The surface this binder covers on ribosomal large subunit pseudouridine synthase C, from Bacteroidota, is built from strands, loops and the end of a helix. Proline, tyrosine and leucine side chains make part of it nonpolar, while an aspartate and exposed backbone groups offer polar partners. The binder is a minibinder of 64 residues.

Target sequence: MVHGQTTNMTKVNIKYENLPVTDKDVLYEDNHLIAINKRAGDIVQVDTTGDESLEDKVKKYIAQKYDKPNGAFLGVVHRLDRPVSGVILFAKTSKALDRINKMFKNREMNKTYYAVVRTKPYPPAGNLVHWLVKNPQKNVTKAYDHEVPGSLRSELNFRVVGELNGYTLIRVDPITGRPHQIRVQLSTLGSPIVGDNKYGYPRGSLRKSISLHARRLEFIHPIKQENIIITAPVPHDGFWEKFEGMMEE

Starting binder sequence: MEIKTFTAEIPEGRLDITYFIRTFPLGGEDRPLLSVKINGKWKFISDPERVKELLAELERLSRQ

Here is the predicted structure of the unmutated complex.
């Protein structure tokens, strides 16, 4: 009989591998759309590093699956930060690209994230509004409680949903989608995301991921006109799995 | 963290205020974070000059 096992939530070392997209990574697919469970460490589009992007990997997957020797079309409609995991949607047709872009602009895409933090926020639920300014030289975003020149308004709702071994799981429902938004806004609450050294999580080890997961995307399919719900399983890393039972559906 | 709660009267009416301040050692500096709840609505302030200004006003109101 195994009894009394203490859950050890010590830091998890995540090593990024450059893995191809396979069937197990696909959360949803039809003629117009494909959704991928992005790994922490994948970049969505090629940047100055030159590393293979998730866009390129998904194009290769589609080209192989449907025997397209001249390549596949793929439209990028939104991004997740490199260290973030979870659901990312792509358009497989130009028609879907145009329509989904408009739906993101019109806030017709319902997004749910989960973050793990070490410092429980107080209050344990609320609405965060800030004006964000990016420092492009340092690639760091600063949050103001009022509009300043060059700032972009950001808004999210958050709620503590559980605690485990000194960690706190927070559901985050962003209303806007500014770069680094959730990361900086939780930091202003005094609850930096685990592993997010850029926004205040203490440096105790080298981490290449942060504990922020894009869990769910819900929207009316722009062509089929039916409700689509896409949920990304948490990373299989021995850490995230312990929180999945606390997540709301 | 010390959470302070008080009621203040102003010409516009009654204010129910809860606030606290925290500091984090970010990048070798202590950074102030001010959280203020006024009549049920929270604001979260991390700009040091803004924190100083608002904290002084909150302390003034608390002395009524």
């Amino acid at each position: 009989m195994v009894h009394g096992q203490t859950t050890n939530m010590t830091k998890v070392n995540i090593k990024y591998e450059n893995l191809p997209v396979t069937d197990k990574d696909v959360l949803y697919e039809d003629n117009h759309l494909i959704a991928i469970n992005k790994r922490a460490g994948d970049i969505v589009q090629v940047d100055t590093t030159g590393d293979e992007s998730l866009e390129d990997k998904v194009k290769k997957y589609i080209a192989q699956k449907y025997d397209k020797p001249n390549g596949a079309f793929l439209g990028v409609v939104h991004r997740l930060d490199r260290p973030v995991s979870g659901v990312i949607l792509f358009a497989k047709t130009s028609k879907a690209l145009d329509r989904i872009n408009k739906m993101f602009k019109n806030r017709e895409m319902n997004k749910t994230y989960y973050a793990v933090v070490r410092t429980k926020p107080y209050p344990p639920a609320g609405n965060l509004v800030h004006w964000l300014v990016k420092n492009p030289q340092k690639n760091v975003t600063k949050a103001y409680d009022h509009e300043v020149p060059g700032s972009l308004r950001s808004e999210l709702n958050f709620r503590v949903v559980g605690e485990l071994n000194g960690y706190t799981l927070i559901r985050v429902d962003p209303i806007t989608g500014r770069p680094h938004q959730i990361r900086v806004q939780l930091s202003t609450l005094g609850s930096p995301i685990v592993g997010d050294n850029k926004y205040g999580y203490p440096r105790g080890s080298l981490r290449k991921s942060i504990s922020l997961h894009a869990r769910r995307l819900e929207f009316i399919h722009p062509i089929k006109q039916e409700n689509i719900i896409i949920t990304a399983p948490v990373p299989h890393d021995g850490f995230w799995e312990k929180f999945e039972g606390m997540m709301e559906e | 963290m010390e959470i302070k709660t008080f009621t203040a009267e102003i010409p516009e009416g009654r204010l129910d205020i809860t606030y606290f301040i925290r500091t984090f050692p970010l990048g070798g500096e202590d950074r102030p974070l001010l959280s203020v709840k006024i009549n049920g609505k929270w604001k979260f302030i991390s700009d040091p000059e803004r924190v100083k200004e608002l904290l002084a006003e909150l302390e003034r109101l608390s002395r009524q």

All structures and effects on binding described here come from computational prediction rather than from experiment. Target residues in this discussion are numbered above 100, so lower numbers always belong to the binder. Each variant is built on the current lead and compared with it, beginning with the starting design.

According to the prediction, R22Q+W42F leaves the binder about as good at holding the target as before. On strand 2, R22 grazes L189 and G190, whereas Q22 grazes Y122. On strand 4, W42 rests against Y122 and P123, and the smaller phenylalanine keeps only P123. The binder shifts, bringing M1 against Y122, F24 against L189 and L26 against P192. In exchange, L33 leaves T188, I45 leaves D145, and F44 loses its backbone hydrogen bond to H130. Gains and losses seem to cancel, and the starting design remains the current lead.

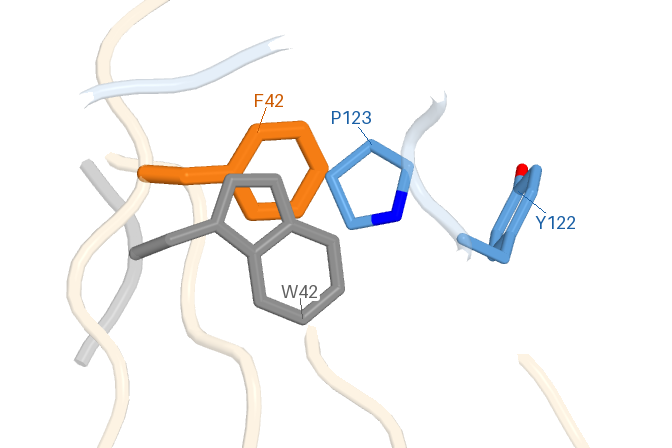
W42F is shown beside target Y122 and P123, with the old side chain gray, the new one orange and the target residues blue. Throughout, dashed lines are the polar contacts of just the one model drawn; a bond that most other predictions lack is treated as absent in the text.

In the model, F44P+S46Y appears to compromise binding. F44, on strand 4, lies against P123, L128 and L189. S46, in the following loop, touches T188 and hydrogen bonds to the backbone of A143. The variant cannot be placed reliably on the target. Proline removes an aromatic ring and a backbone NH, and tyrosine may be too bulky for the serine's place, so either could be responsible.

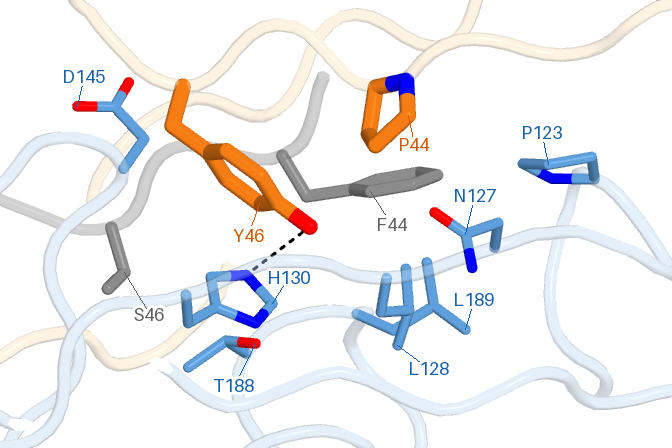
F44P+S46Y is shown with target residues including P123, L128, H130, T188 and L189.

For the R50Y variant, the predicted affinity declines. R50, on helix 1, lies against D145 and forms a salt bridge with it. With tyrosine the binding position is uncertain, but a rigid, bulky ring is plausibly a poor partner for this carboxylate.

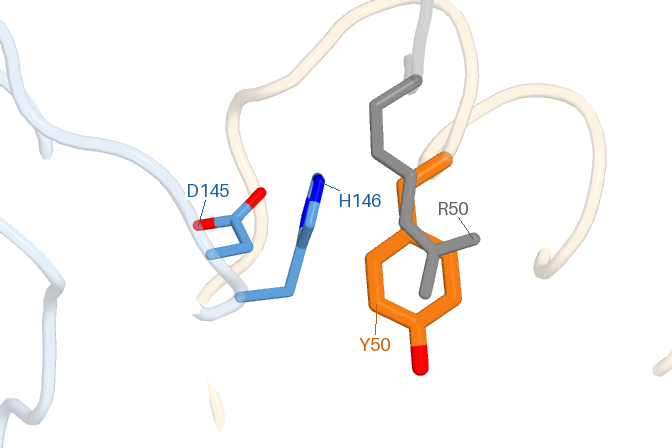
R50Y is shown near target D145 and H146.

The computed verdict on I3T+F24W is that it destabilizes binding. In the current lead, loop residue I3 touches Y122, and F24 on strand 2 covers G190. No dependable arrangement emerges for the variant. Threonine offers the tyrosine less nonpolar surface, and tryptophan may fit poorly over the glycine, but their effects cannot be separated.

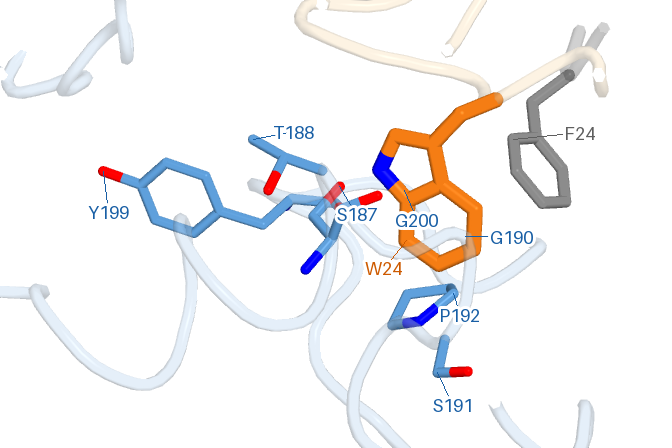
F24W is overlaid on the earlier design's pose, near target S187, G190, P192 and Y199.

The prediction has F24Q+K43H making the binder worse at holding the target. Before the changes, F24 covers G190, while K43 on strand 4 only brushes D145. The new contacts are uncertain. Glycine leaves room for a flat ring to approach the backbone, and flexible, polar glutamine may use that room less well, although the histidine could also contribute.

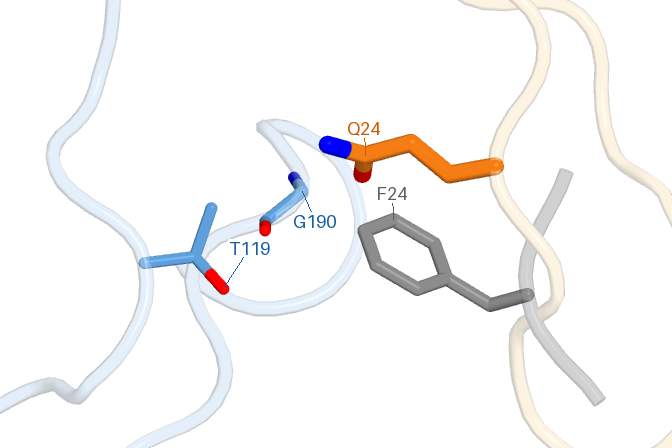
F24Q is shown with target T119 and G190.

As modelled, F44I appears to weaken binding. This single change removes the ring lying against P123, L128 and L189, and the binder no longer has a well-defined placement. Isoleucine is also hydrophobic, so the site probably needs the reach and flat shape of phenylalanine as well.

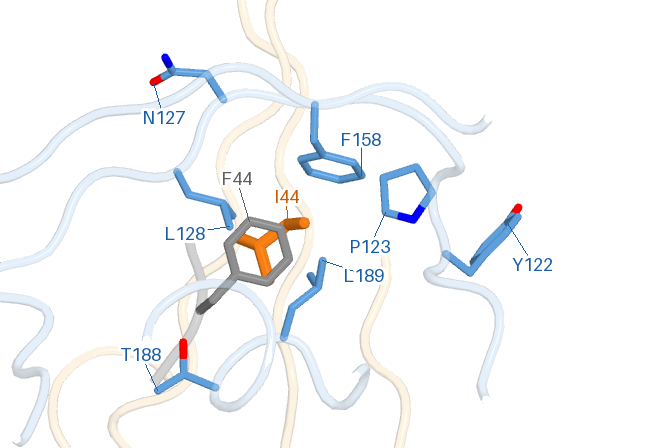
F44I is shown among target residues including P123, L128, F158 and L189.

For K43L+I45A, the expected affinity falls. Both positions are on strand 4 near D145, which K43 brushes and I45 rests against. The variant removes a positive charge near that acid and trims the neighbouring side chain. Without a trustworthy structure, or either change tested alone, the cause stays open.

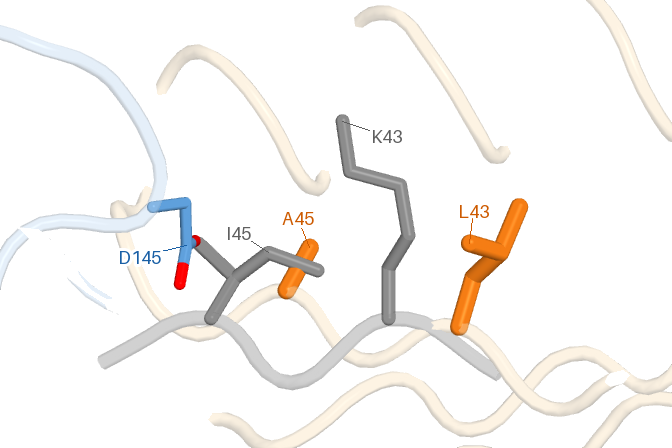
K43L+I45A is shown beside target D145.

F44Y is predicted to be destabilizing for binding. Tyrosine keeps the ring that meets P123, L128 and L189 and adds only a hydroxyl, yet the model cannot settle on a bound position. A reasonable inference is that this nonpolar site lacks either the room or a hydrogen bonding partner for that group.

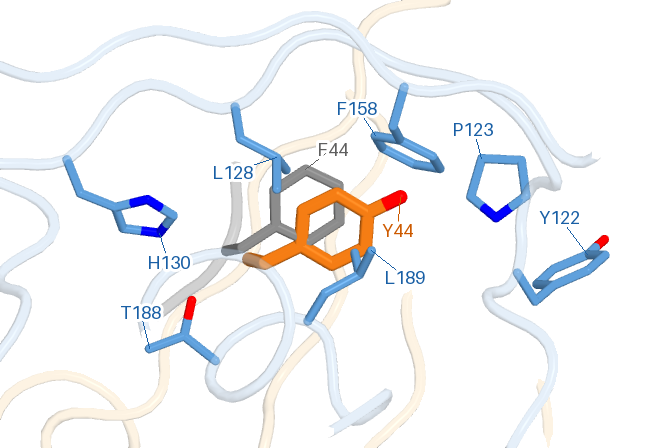
F44Y is shown with target residues including P123, L128, H130, F158 and L189.

According to the prediction, I3E+F44R loosens the binder's hold on the target. Charged side chains replace both the isoleucine on Y122 and the phenylalanine on P123, L128 and L189, and where they end up is unclear. Burying charge against nonpolar groups is costly, which could apply at either position. The starting design is still the current lead.

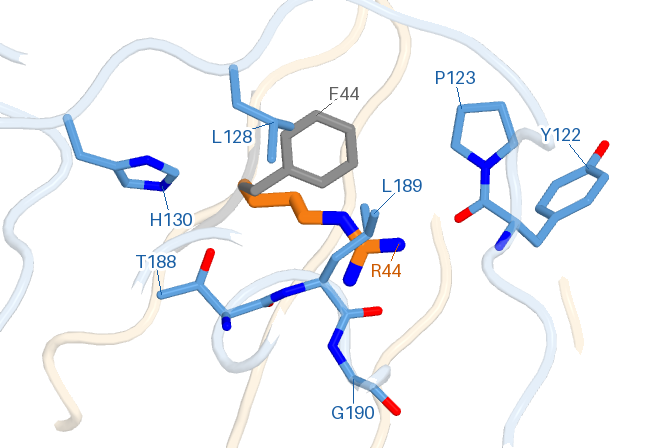
F44R is overlaid on the earlier design's pose, near target Y122, P123, L128 and L189.

In the model, I21V+V51I appears to boost binding. Neither position 21 on strand 2 nor position 51 on helix 1 touches the target consistently, before or after. The binder shifts, however: M1 meets Y122, F24 reaches L189, and the backbone of S46 hydrogen bonds to D145. Meanwhile I3 and W42 leave Y122, and L33 leaves T188. Direct contacts do not explain the gain, which may come from altered packing within the binder. Both changes are carried into the current lead.

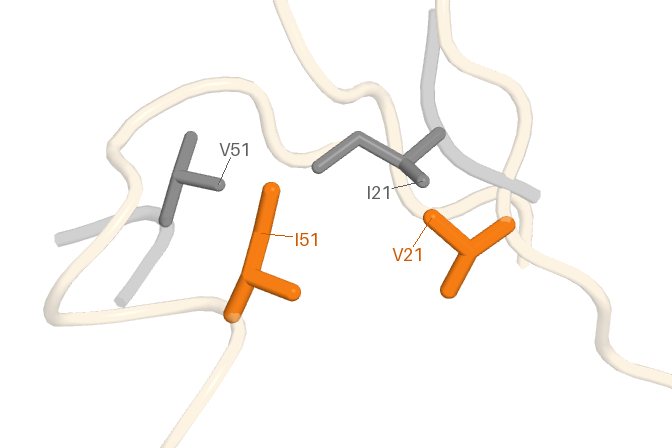
I21V+V51I is shown on the binder, with no target residue close enough to draw.

For the W42M+I45K variant, the predicted affinity drops sharply. In the current lead, W42 rests on P123 and I45 on D145, and the variant has no reliable placement. Lysine might seem a natural partner for aspartate, but nothing here establishes such a pairing. Losing the favorable contact of an aromatic ring with proline may matter, as may the added charge on strand 4.

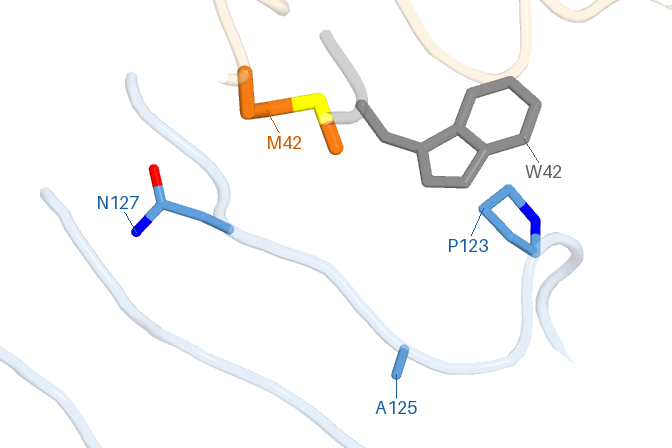
W42M is overlaid on the earlier design's pose, beside target P123, A125 and N127.

The computed verdict on D30E+I45A is that it strongly stabilizes binding. Position 30, on strand 3, has no lasting target contact with either side chain. A45 only skims D145, where I45 pressed against it, and a hydrogen bond from S46 to D145 is lost. However, W42 now forms a backbone-to-backbone hydrogen bond with N127, and F44 gains G126 and N127.

A smaller residue at position 45 may let strand 4 settle closer to the target's strand. Yet I45A was also part of the unfavorable K43L+I45A, so any benefit depends on its context, and D30E may share the credit. This variant becomes the current lead.

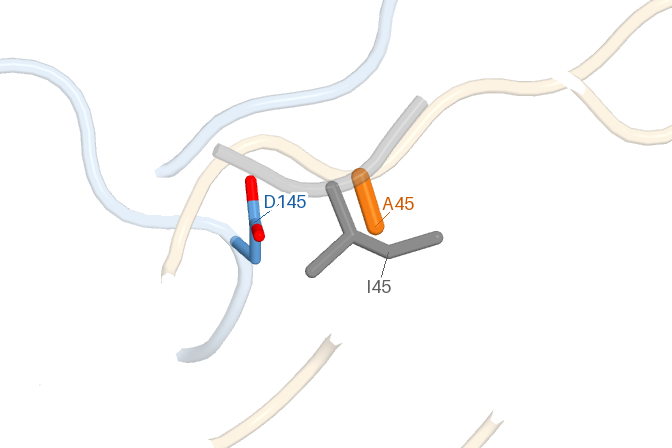
I45A is shown next to target D145.

By the prediction, K43E makes the binder worse at holding the target. In the current lead, K43 hydrogen bonds to N127, whereas glutamate finds no steady partner. The backbone bond between W42 and N127 also disappears, as does the contact of F44 with N127. This suggests that the lysine helps keep the neighbouring strands together.

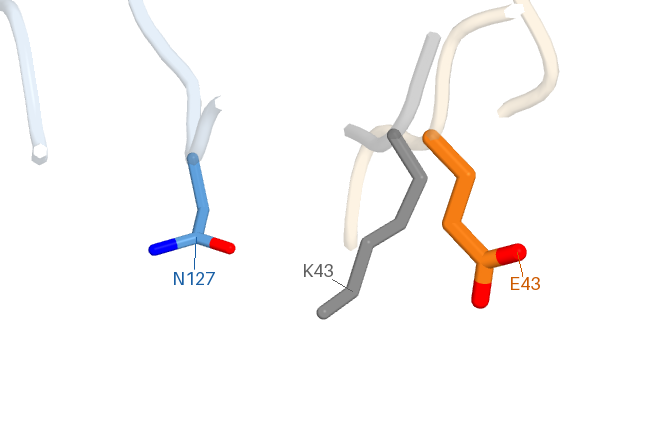
K43E is shown next to target N127.

As modelled, K43H+F44P appears to compromise binding severely. It replaces the lysine bonded to N127 and the phenylalanine now enclosed by P123, G126, N127, L128, F158 and L189. The resulting complex is too uncertain to read. Histidine has less reach than lysine, and proline neither fills the ring's space nor suits a regular strand, so both may contribute.

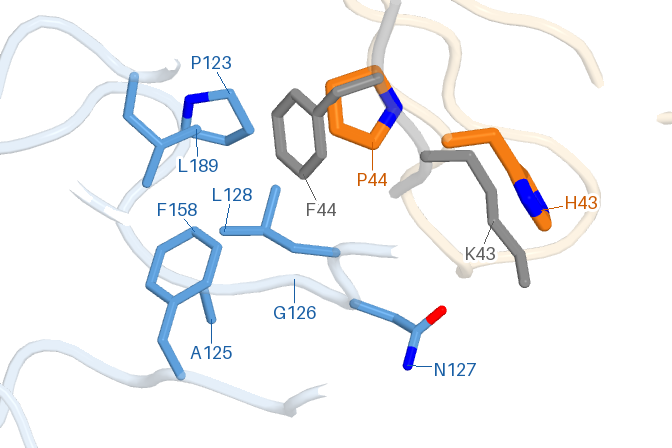
K43H+F44P is overlaid on the earlier design's pose, near target P123, N127, L128, F158 and L189.

For the R50N variant, the predicted affinity improves. R50, which formed a salt bridge in the starting design, makes only glancing contact with D145 in the current lead. Asparagine hydrogen bonds to that aspartate instead. A short polar side chain probably suits the spacing better and gives up less freedom on binding than a long arginine. The change joins the current lead.

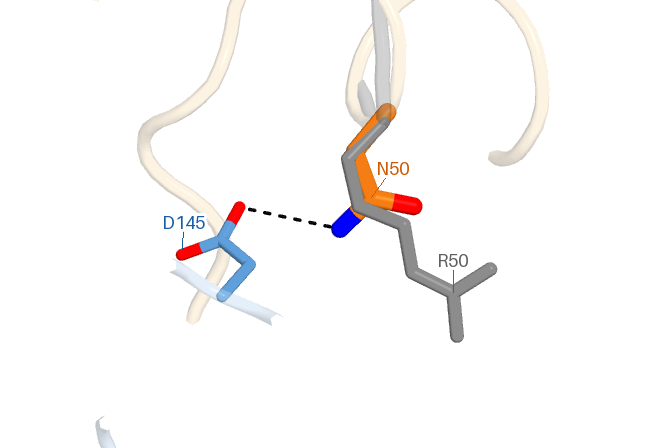
R50N is shown beside target D145.

L26H+F44D is predicted to be strongly destabilizing for binding. L26, on strand 2, lies against S187, P192 and G200, while F44 fills the site around L128, F158 and L189. No convincing bound arrangement is found for the variant. Aspartate would put a small, charged group in nonpolar surroundings, and histidine may match the leucine's patch poorly, but the loss cannot be divided between them.

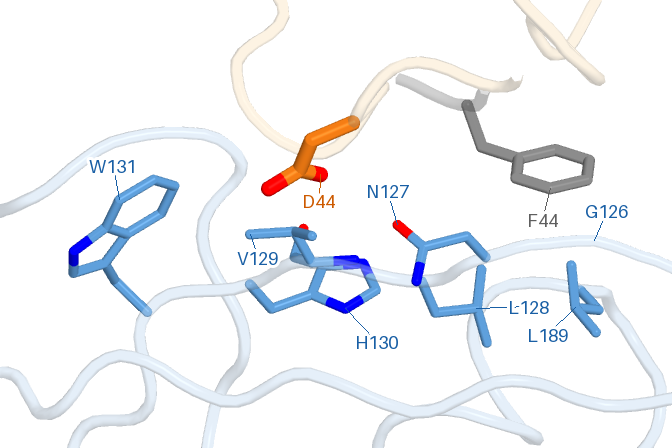
F44D is overlaid on the earlier design's pose, near target G126, N127, L128, H130 and L189.

The best design overall carries I21V+D30E+I45A+R50N+V51I. It is predicted to bind far better than the starting design, and its interface is modelled with confidence.

Final binder sequence: MEIKTFTAEIPEGRLDITYFVRTFPLGGEERPLLSVKINGKWKFASDPENIKELLAELERLSRQ

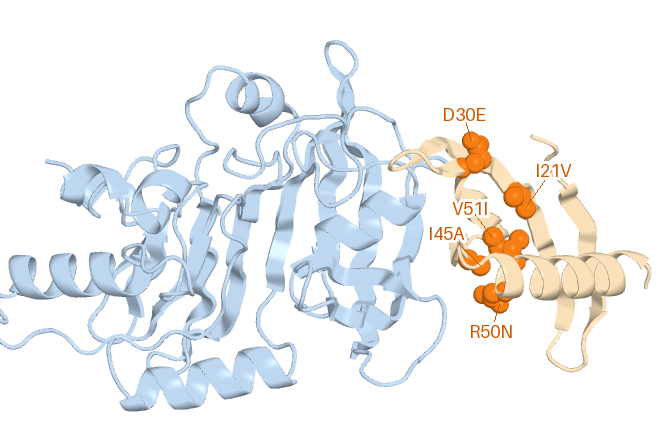
The whole final complex is shown with the target pale blue, the binder pale orange and the side chains that differ from the start as orange spheres.

Against this target, the predictions favor a phenylalanine at binder position 44, seated among target P123, L128, F158 and L189. Beside it, they favor a lysine at 43 that hydrogen bonds to N127. The best design also keeps W42 on P123 and a broad nonpolar face: M1 and F20 on Y122, F24 on L189 and G190, L33 on L189, and L26 on S187, P192 and G200. R22 adds hydrogen bonds to the backbone of Y122 and L189. None of these supporting residues is changed alone, so their individual importance is less certain.

Around target D145, the favored arrangement uses hydrogen bonds from asparagine at 50 and from the backbone of S46 and D47, with a small alanine at 45 when accompanied by E30. The conservative pair V21 and I51 helps without touching the target. The predictions argue against replacing F44, even with isoleucine or tyrosine, and against an acid at 43 or a bulky ring at 50.